Designing a minibinder against H/ACA ribonucleoprotein complex subunit 2

This site on H/ACA ribonucleoprotein complex subunit 2 from Selaginella moellendorffii posed a problem of mixed chemistry. Aliphatic and aromatic side chains lay among hydroxyls, carboxylates and exposed backbone, so a binder had to cover greasy surface without stranding polar groups away from water. All structures and binding outcomes here came from computation, and none was measured.

Target sequence: MDYPLATGHIKNKVLSILDSAVQLNLVRKGINEVLKTLERGQTGFVVIASDTEPLEIVSSVIAEATMKNFSYVFVPSKLELGRICGIARPVSAVIVTSSKGDVDAHTREFEDAIATLLI

Starting minibinder, 78 residues: SPEEEELKELIEEIKKILEELKKHVKILKKKGEKKKIKRLKKGFRFIIEIEVKKSGNGKKAKKLLRRAERFIEYLSKQ

Predicted structure:
């Protein structure tokens, strides 16, 4: 696979890491909220749903995450992403970061989980 | 025809995405940020592939995808 899309085991690891971050209140949800948070965050990672419509609206998220040195990955389902975040509605993008929290461990786990997609 | 109009709309959408990519690549090339360029191209290529697949798997859609991929690779060589 030559795209940054997490499926199967890799997706399950990503969602597990994200679930942990949700429990610690380190997650912000929604494309506009992700873009705002990228301006403020020091380190972290972004998860984007590839079934977002229109998908072109996530191009800004990819660009800003890249510019700010945030790792990112796609997952297939915005419904599944919403459920991990404890929301009954679809979520197109989320960001894990903190101005004061310990996100380095989550970010390292995330990057390790998706390492084969980044090469 | 409806099929021709859908293809024209897809082409315009792809052009907008490629123009955005081109802007960022120009800035990153001036800064020597080769790794960021590679990451950006990979993400934008994926977006384009998904949009093209939504339009179907016809010959015209596949041709459009190949042209977009060649354009993306060419951006970093300039």
């Amino acid at each position: 696979m030559d795209y940054p899309l997490a499926t199967g085991h890799i997706k399950n690891k990503v969602l597990s890491i994200l679930d942990s971050a949700v429990q610690l209140n380190l997650v912000r949800k929604g494309i506009n909220e992700v873009l705002k948070t990228l301006e403020r965050g020091q380190t972290g990672f972004v998860v984007i749903a590839s079934d977002t419509e229109p998908l072109e609206i996530v191009s800004s998220v990819i660009a800003e995450a890249t510019m700010k040195n945030f790792s990112y990955v796609f997952v297939p389902s915005k419904l599944e992403l919403g459920r991990i975040c404890g929301i009954a509605r679809p979520v197109s993008a989320v960001i894990v970061t903190s101005s004061k929290g310990d996100v380095d461990a989550h970010t390292r786990e995330f990057e390790d989980a998706i390492a084969t997609l980044l090469i | 025809s409806p099929e021709e109009e859908e293809l024209k709309e897809l082409i315009e959408e792809i052009k907008k995405i490629l123009e955005e990519l081109k802007k960022h690549v120009k800035i990153l090339k001036k800064k020597g940020e080769k790794k960021k360029i590679k990451r950006l191209k990979k993400g934008f290529r994926f977006i384009i592939e998904i949009e093209v697949k939504k339009s179907g798997n016809g010959k015209k859609a596949k041709k459009l995808l190949r042209r977009a991929e060649r354009f993306i690779e060419y951006l970093s060589k300039q």

The binder's first helix ran past target E56, S59, A63 and M67. Its second lay against the same target helix, from L55 to T66, and reached across to target Y3 and F74. Each round mutated the best design so far, called the template, and was judged against it. Mutations always refer to the binder.

Round 1 introduced R39→Q + K54→R, and predicted affinity rose. Binder K54 had only grazed the target, whereas arginine hydrogen-bonded to the backbone of target S50 and T52 and formed a salt bridge with E53. Its guanidinium plausibly suited this acceptor-rich loop. However, position 39 also traded target T66 and F70 for Y72, so the credit could not be divided. Both mutations were kept.

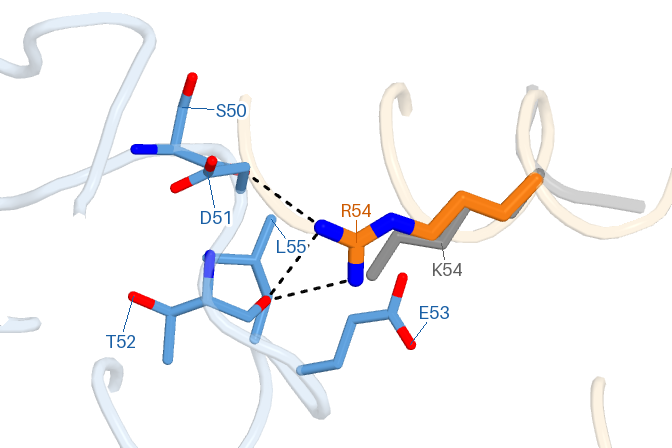
K54→R beside target S50, T52 and E53, with the old side chain gray, the new one orange and target residues blue. In every panel, a dashed line is a polar contact in that particular model; some don't hold up in repeat predictions, and the text doesn't count them.

With H24→W + L28→M in round 2, the modelled interface deteriorated sharply. Position 24 left target A63 for M67, K68 and N69, while position 28 moved from target M67 to N69. Binder L40 also lost target I62 and T66, suggesting that the new pair disturbed neighboring packing. The template stood.

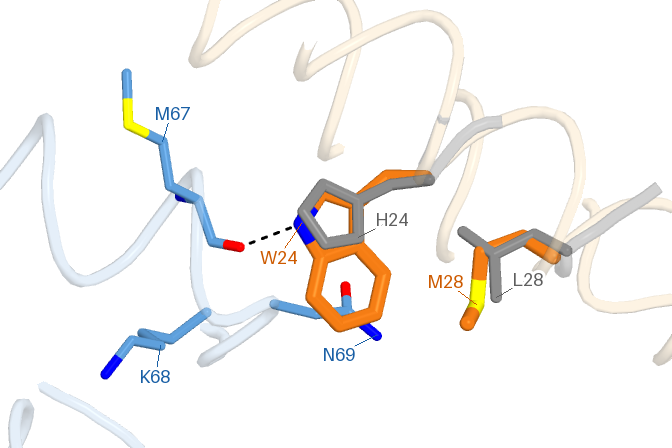
H24→W + L28→M near target M67, K68 and N69, with the old binder laid onto the new pose.

In round 3, I17→L improved the modelled interface. Isoleucine had rested against target E56, while leucine merely brushed S59. Elsewhere, binder Q39 gained a backbone hydrogen bond to target Y72, and binder I47 exchanged target F74 for V58. Leucine's greater helix preference may have helped the binder settle, since its own contacts explained little. It joined the template.

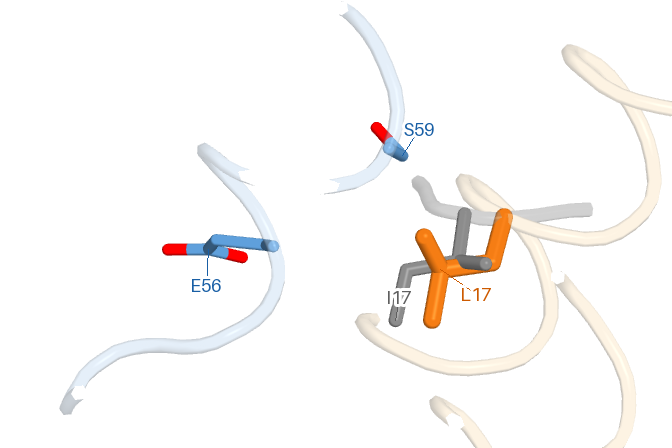
I17→L beside target E56 and S59.

Round 4 tried L28→G + I50→L, and predicted affinity fell steeply. Position 50 kept target L55 and added S50, but glycine gave up target M67, and binder H24 lost target A63 and M67. Removing a side chain and loosening the helix seemed the likelier cause. Neither mutation was kept.

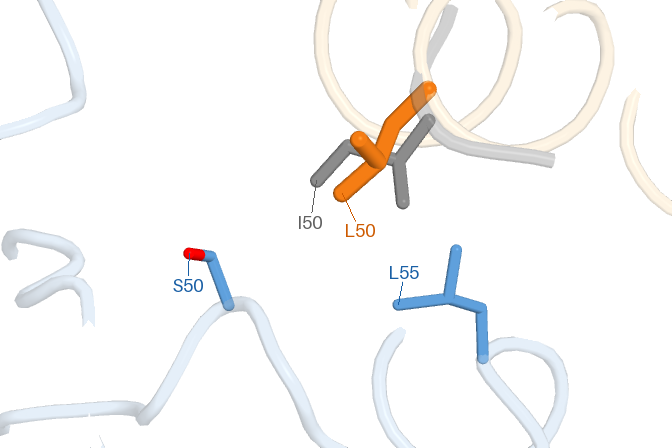
I50→L beside target S50 and L55.

L28→F, alone in round 5, lowered predicted affinity greatly and was discarded. Phenylalanine retained target M67 and added T66, so the contacts did not explain the loss. Perhaps a rigid ring fitted less comfortably than leucine.

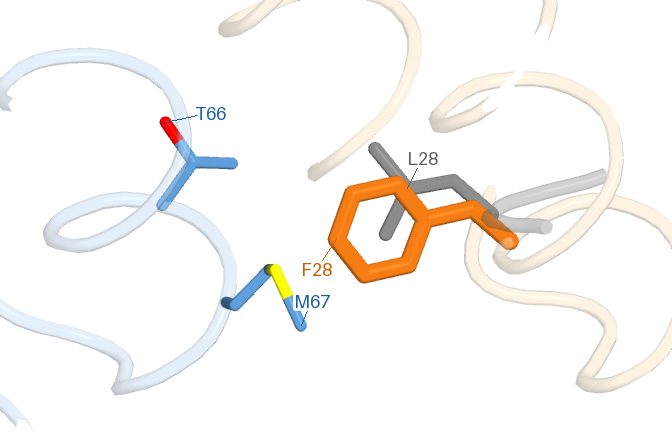
L28→F beside target T66 and M67.

After I47→R in round 6, the modelled interface deteriorated severely, and the binder could not be placed reliably. Isoleucine had nestled among target L55, V58, S59 and I62. Burying a charge in that mostly nonpolar patch probably cost too much hydration. Isoleucine stayed.

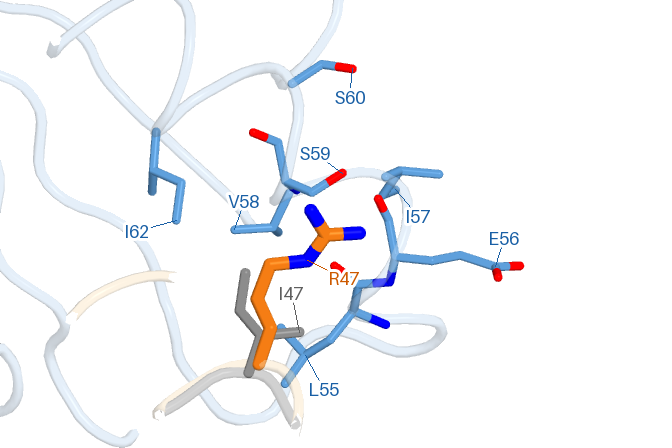
I47→R laid onto the earlier pose, among target L55, V58, S59 and I62.

Round 7 paired L40→Y + K42→I, and predicted affinity fell far below the template's. Binder L40 had covered target I62, A63 and T66; tyrosine kept only T66 and hydrogen-bonded to N69. Position 42 still touched target Y3. The binder shifted and shed first-helix contacts, possibly to accommodate the ring, and the pair was dropped.

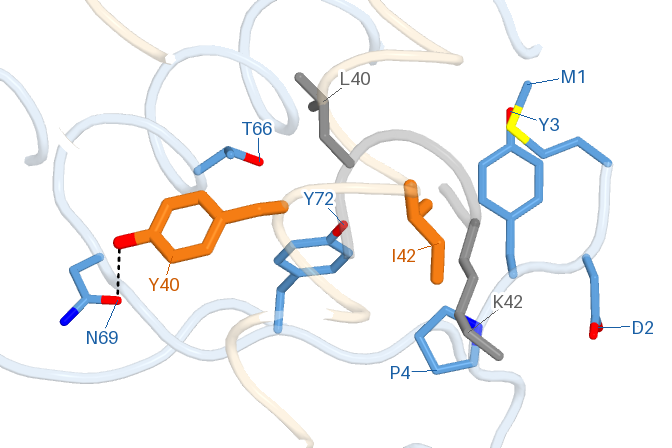
L40→Y + K42→I near target Y3, T66 and N69.

For F44→S + R54→L in round 8, the modelled interface deteriorated badly, leaving no dependable pose. Serine removed the ring that had covered target S59 and I62, and leucine could not reproduce arginine's polar bonds to target S50, T52 and E53. Either loss could have mattered, and the template stood.

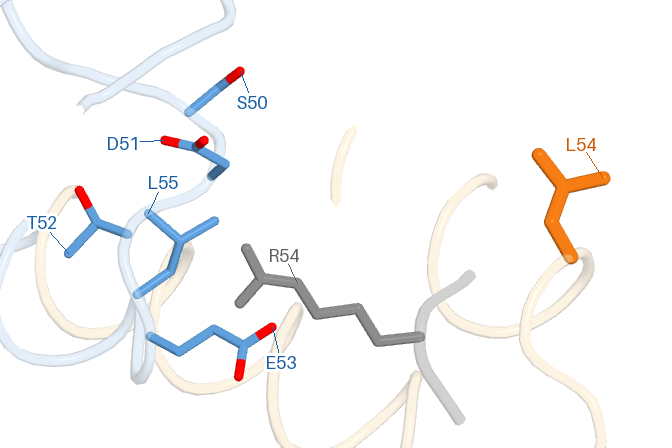
R54→L laid onto the earlier pose, beside target S50, T52 and E53.

Round 9 combined E13→L + E51→A + R54→Q, and predicted affinity held roughly steady. Leucine replaced a like-charge encounter with target E56 by simple packing. Meanwhile, position 51 lost its hydrogen bond to the target L55 backbone, and position 54 lost its bonds to the adjoining loop. Relief of repulsion may have offset those losses, or the bonds may have been worth little. None of the mutations was adopted.

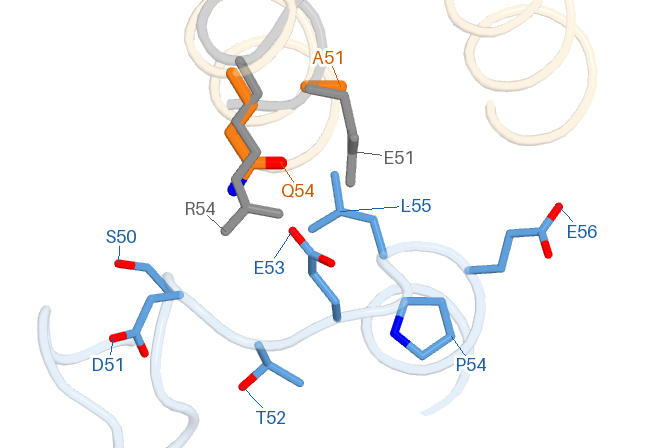
E51→A + R54→Q near target E53, L55 and E56.

With L17→K + K42→R in round 10, predicted affinity fell sharply, and no reliable placement emerged. Binder L17 had skimmed target S59, and binder K42 had leaned on target Y3. Such modest contacts explained little, although a charge at 17 might have disturbed the binder's own packing. The template was unchanged.

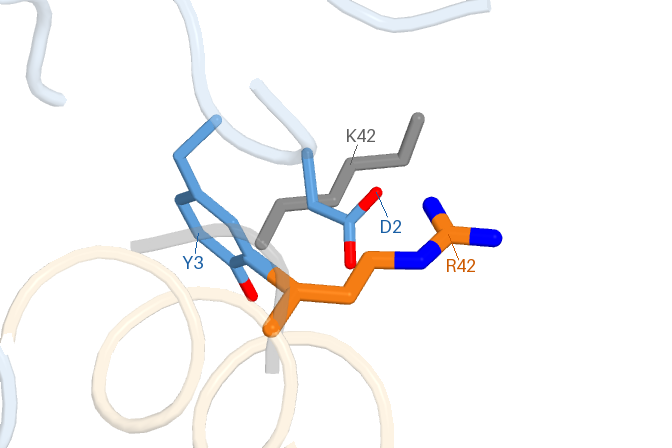
K42→R beside target D2 and Y3.

Round 11 brought L28→T + F44→S, and the modelled interface deteriorated greatly, with the binder's position again uncertain. Smaller polar residues replaced the leucine against target M67 and the phenylalanine against target S59 and I62. Lost hydrophobic burial was a reasonable explanation, though F44→S was never tested alone. Both were discarded.

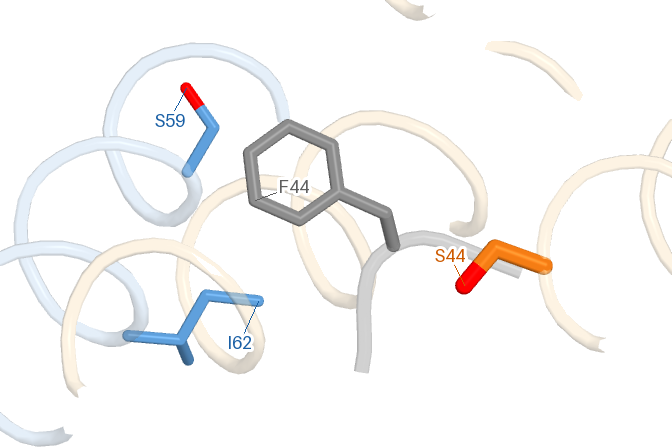
F44→S laid onto the earlier pose, beside target S59 and I62.

In round 12, H24→W + G43→W + I47→M produced a large fall in predicted affinity. Position 24 kept target A63 and M67, while position 47 exchanged target V58 and I62 for F74. Where glycine had scarcely touched, binder W43 spread over target P4, I62 and Y72 through F74. Yet the binder shifted, and its Q39 lost the backbone bond to target Y72. The added bulk may have prevented close seating, and the template stayed.

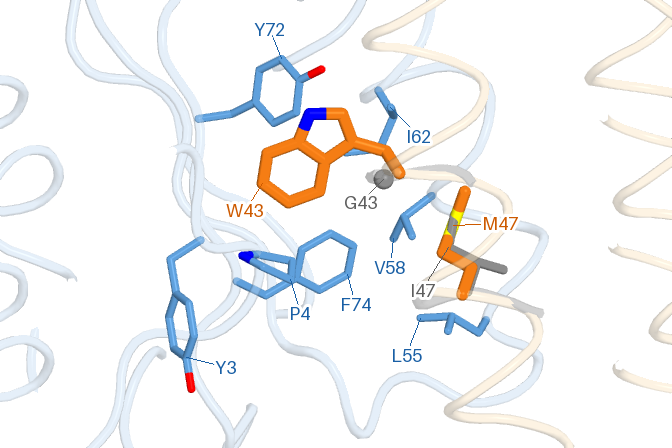
G43→W + I47→M among target P4, L55, I62, Y72 and F74.

Round 13 tried L40→V + F46→Y + E51→R, and the modelled interface improved. Tyrosine preserved the ring's contacts with target P4, L5, S50 and F74 and added a hydrogen bond to S50. Valine retained only target T66, and arginine lay against target L55 instead of bonding to its backbone. Binder K16 gained a salt bridge with target E56, and binder Q39 bonded to target T66 and the F70 backbone. The hydroxyl and the charge reversal near an acidic loop were both plausible contributors, but no mutation was isolated. All three entered the template.

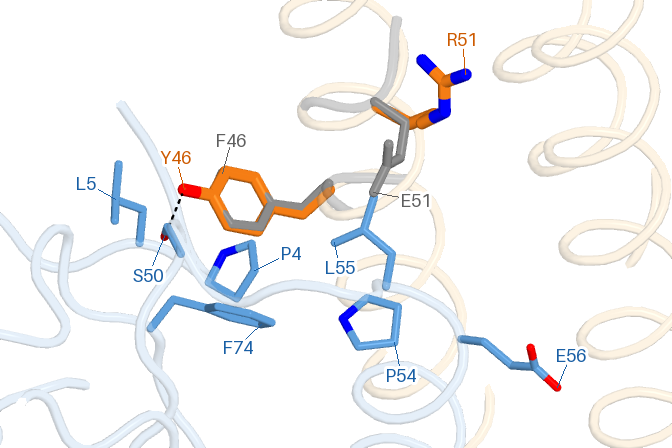
F46→Y + E51→R near target P4, L5, S50, L55 and F74.

H24→Y + G43→T + R51→A followed in round 14, and predicted affinity fell heavily. Position 24 lost target A63, and position 51 let go of target L55. Glycine's backbone had bonded to target Y72; threonine bonded to both T66 and Y72, but the binder shifted and lost its salt bridge to target E56. Crowding at 24 or 43 was again a possibility. The mutations were dropped.

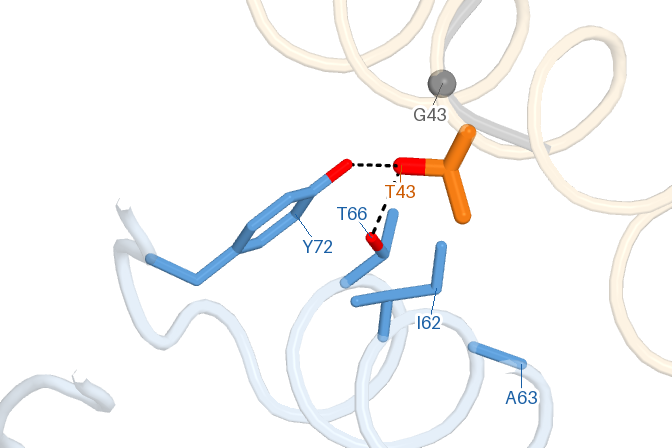
G43→T near target I62, T66 and Y72, with the old binder laid onto the new pose.

Round 15 made K42→R + I50→L, leaving predicted affinity about level and the template unchanged. Arginine exchanged packing against target Y3 for contact with P4 and bonds to the Y3 and L117 backbones. Position 50 kept target S50 and L55, while binder K16 and Y46 lost their polar links. This tolerance, although on a later template, pointed toward L28→G and L17→K as the culprits in rounds 4 and 10.

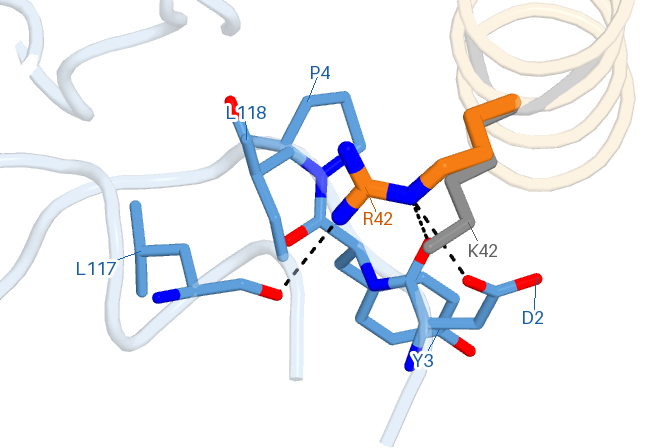
K42→R near target Y3, P4 and L117.

With K38→E + I47→L + R51→P in round 16, the modelled interface deteriorated severely, and no trustworthy pose remained. Binder K38 had only grazed target L118, whereas binder I47 had contacted target S59, I62 and F74, and binder R51 had met target L55. Proline could have disrupted the helix, but its effect could not be separated from the others. None was kept.

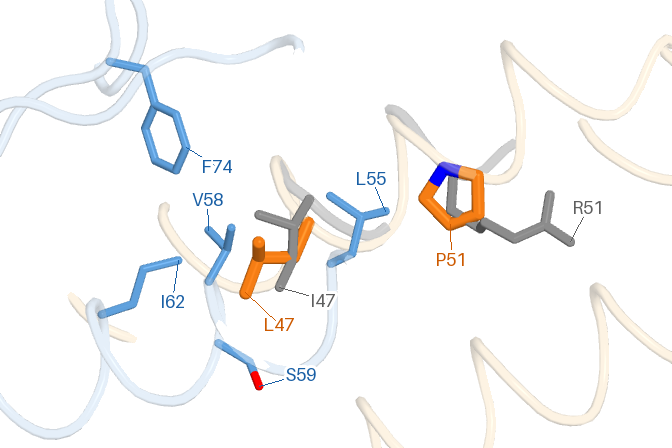
I47→L + R51→P laid onto the earlier pose, near target L55, S59, I62 and F74.

The best design was therefore the template from round 13, carrying I17→L + R39→Q + L40→V + F46→Y + E51→R + K54→R. Its interface was confidently modelled, and its predicted affinity stood far above that of the start.

Final sequence: SPEEEELKELIEEIKKLLEELKKHVKILKKKGEKKKIKQVKKGFRYIIEIRVKRSGNGKKAKKLLRRAERFIEYLSKQ

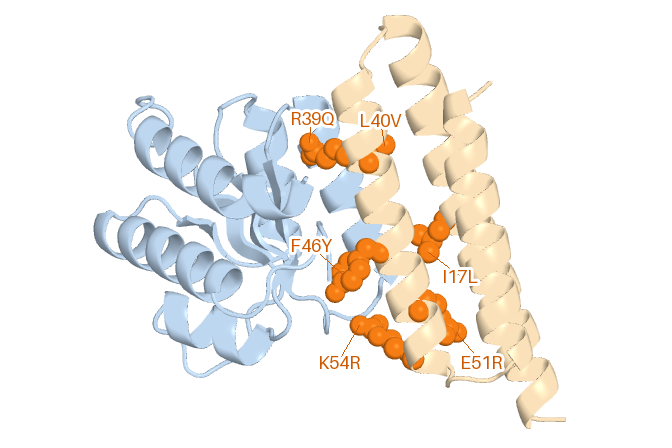
The final complex, with the target pale blue, the binder pale orange and side chains that differ from the start as orange spheres.

The predictions favored a hydrophobic center on the binder's second helix: F44 and I47 against target S59 and I62, an aromatic at 46 against target P4, L5 and F74, and isoleucine or leucine at 50 against target L55. They also favored a compact aliphatic residue at binder position 40 and glycine at 43. On the first helix, they preferred leucine at 17, with H24 and L28 meeting target M67.

Around that center, the favored design matched the target's polar groups. Binder Q39 bonded to target T66, F70 and Y72, and binder Y46 to target S50, while binder K16 and R54 paired with target E56 and E53, respectively. Predictions ran against arginine at binder position 47 and phenylalanine at 28, each tested alone. With less certainty about the cause, they also disfavored combinations that enlarged 24, 40 or 43, shrank 28 or 44, charged 17 or put proline at 51. Extra local contacts did not rescue predicted affinity in any variant whose pose shifted.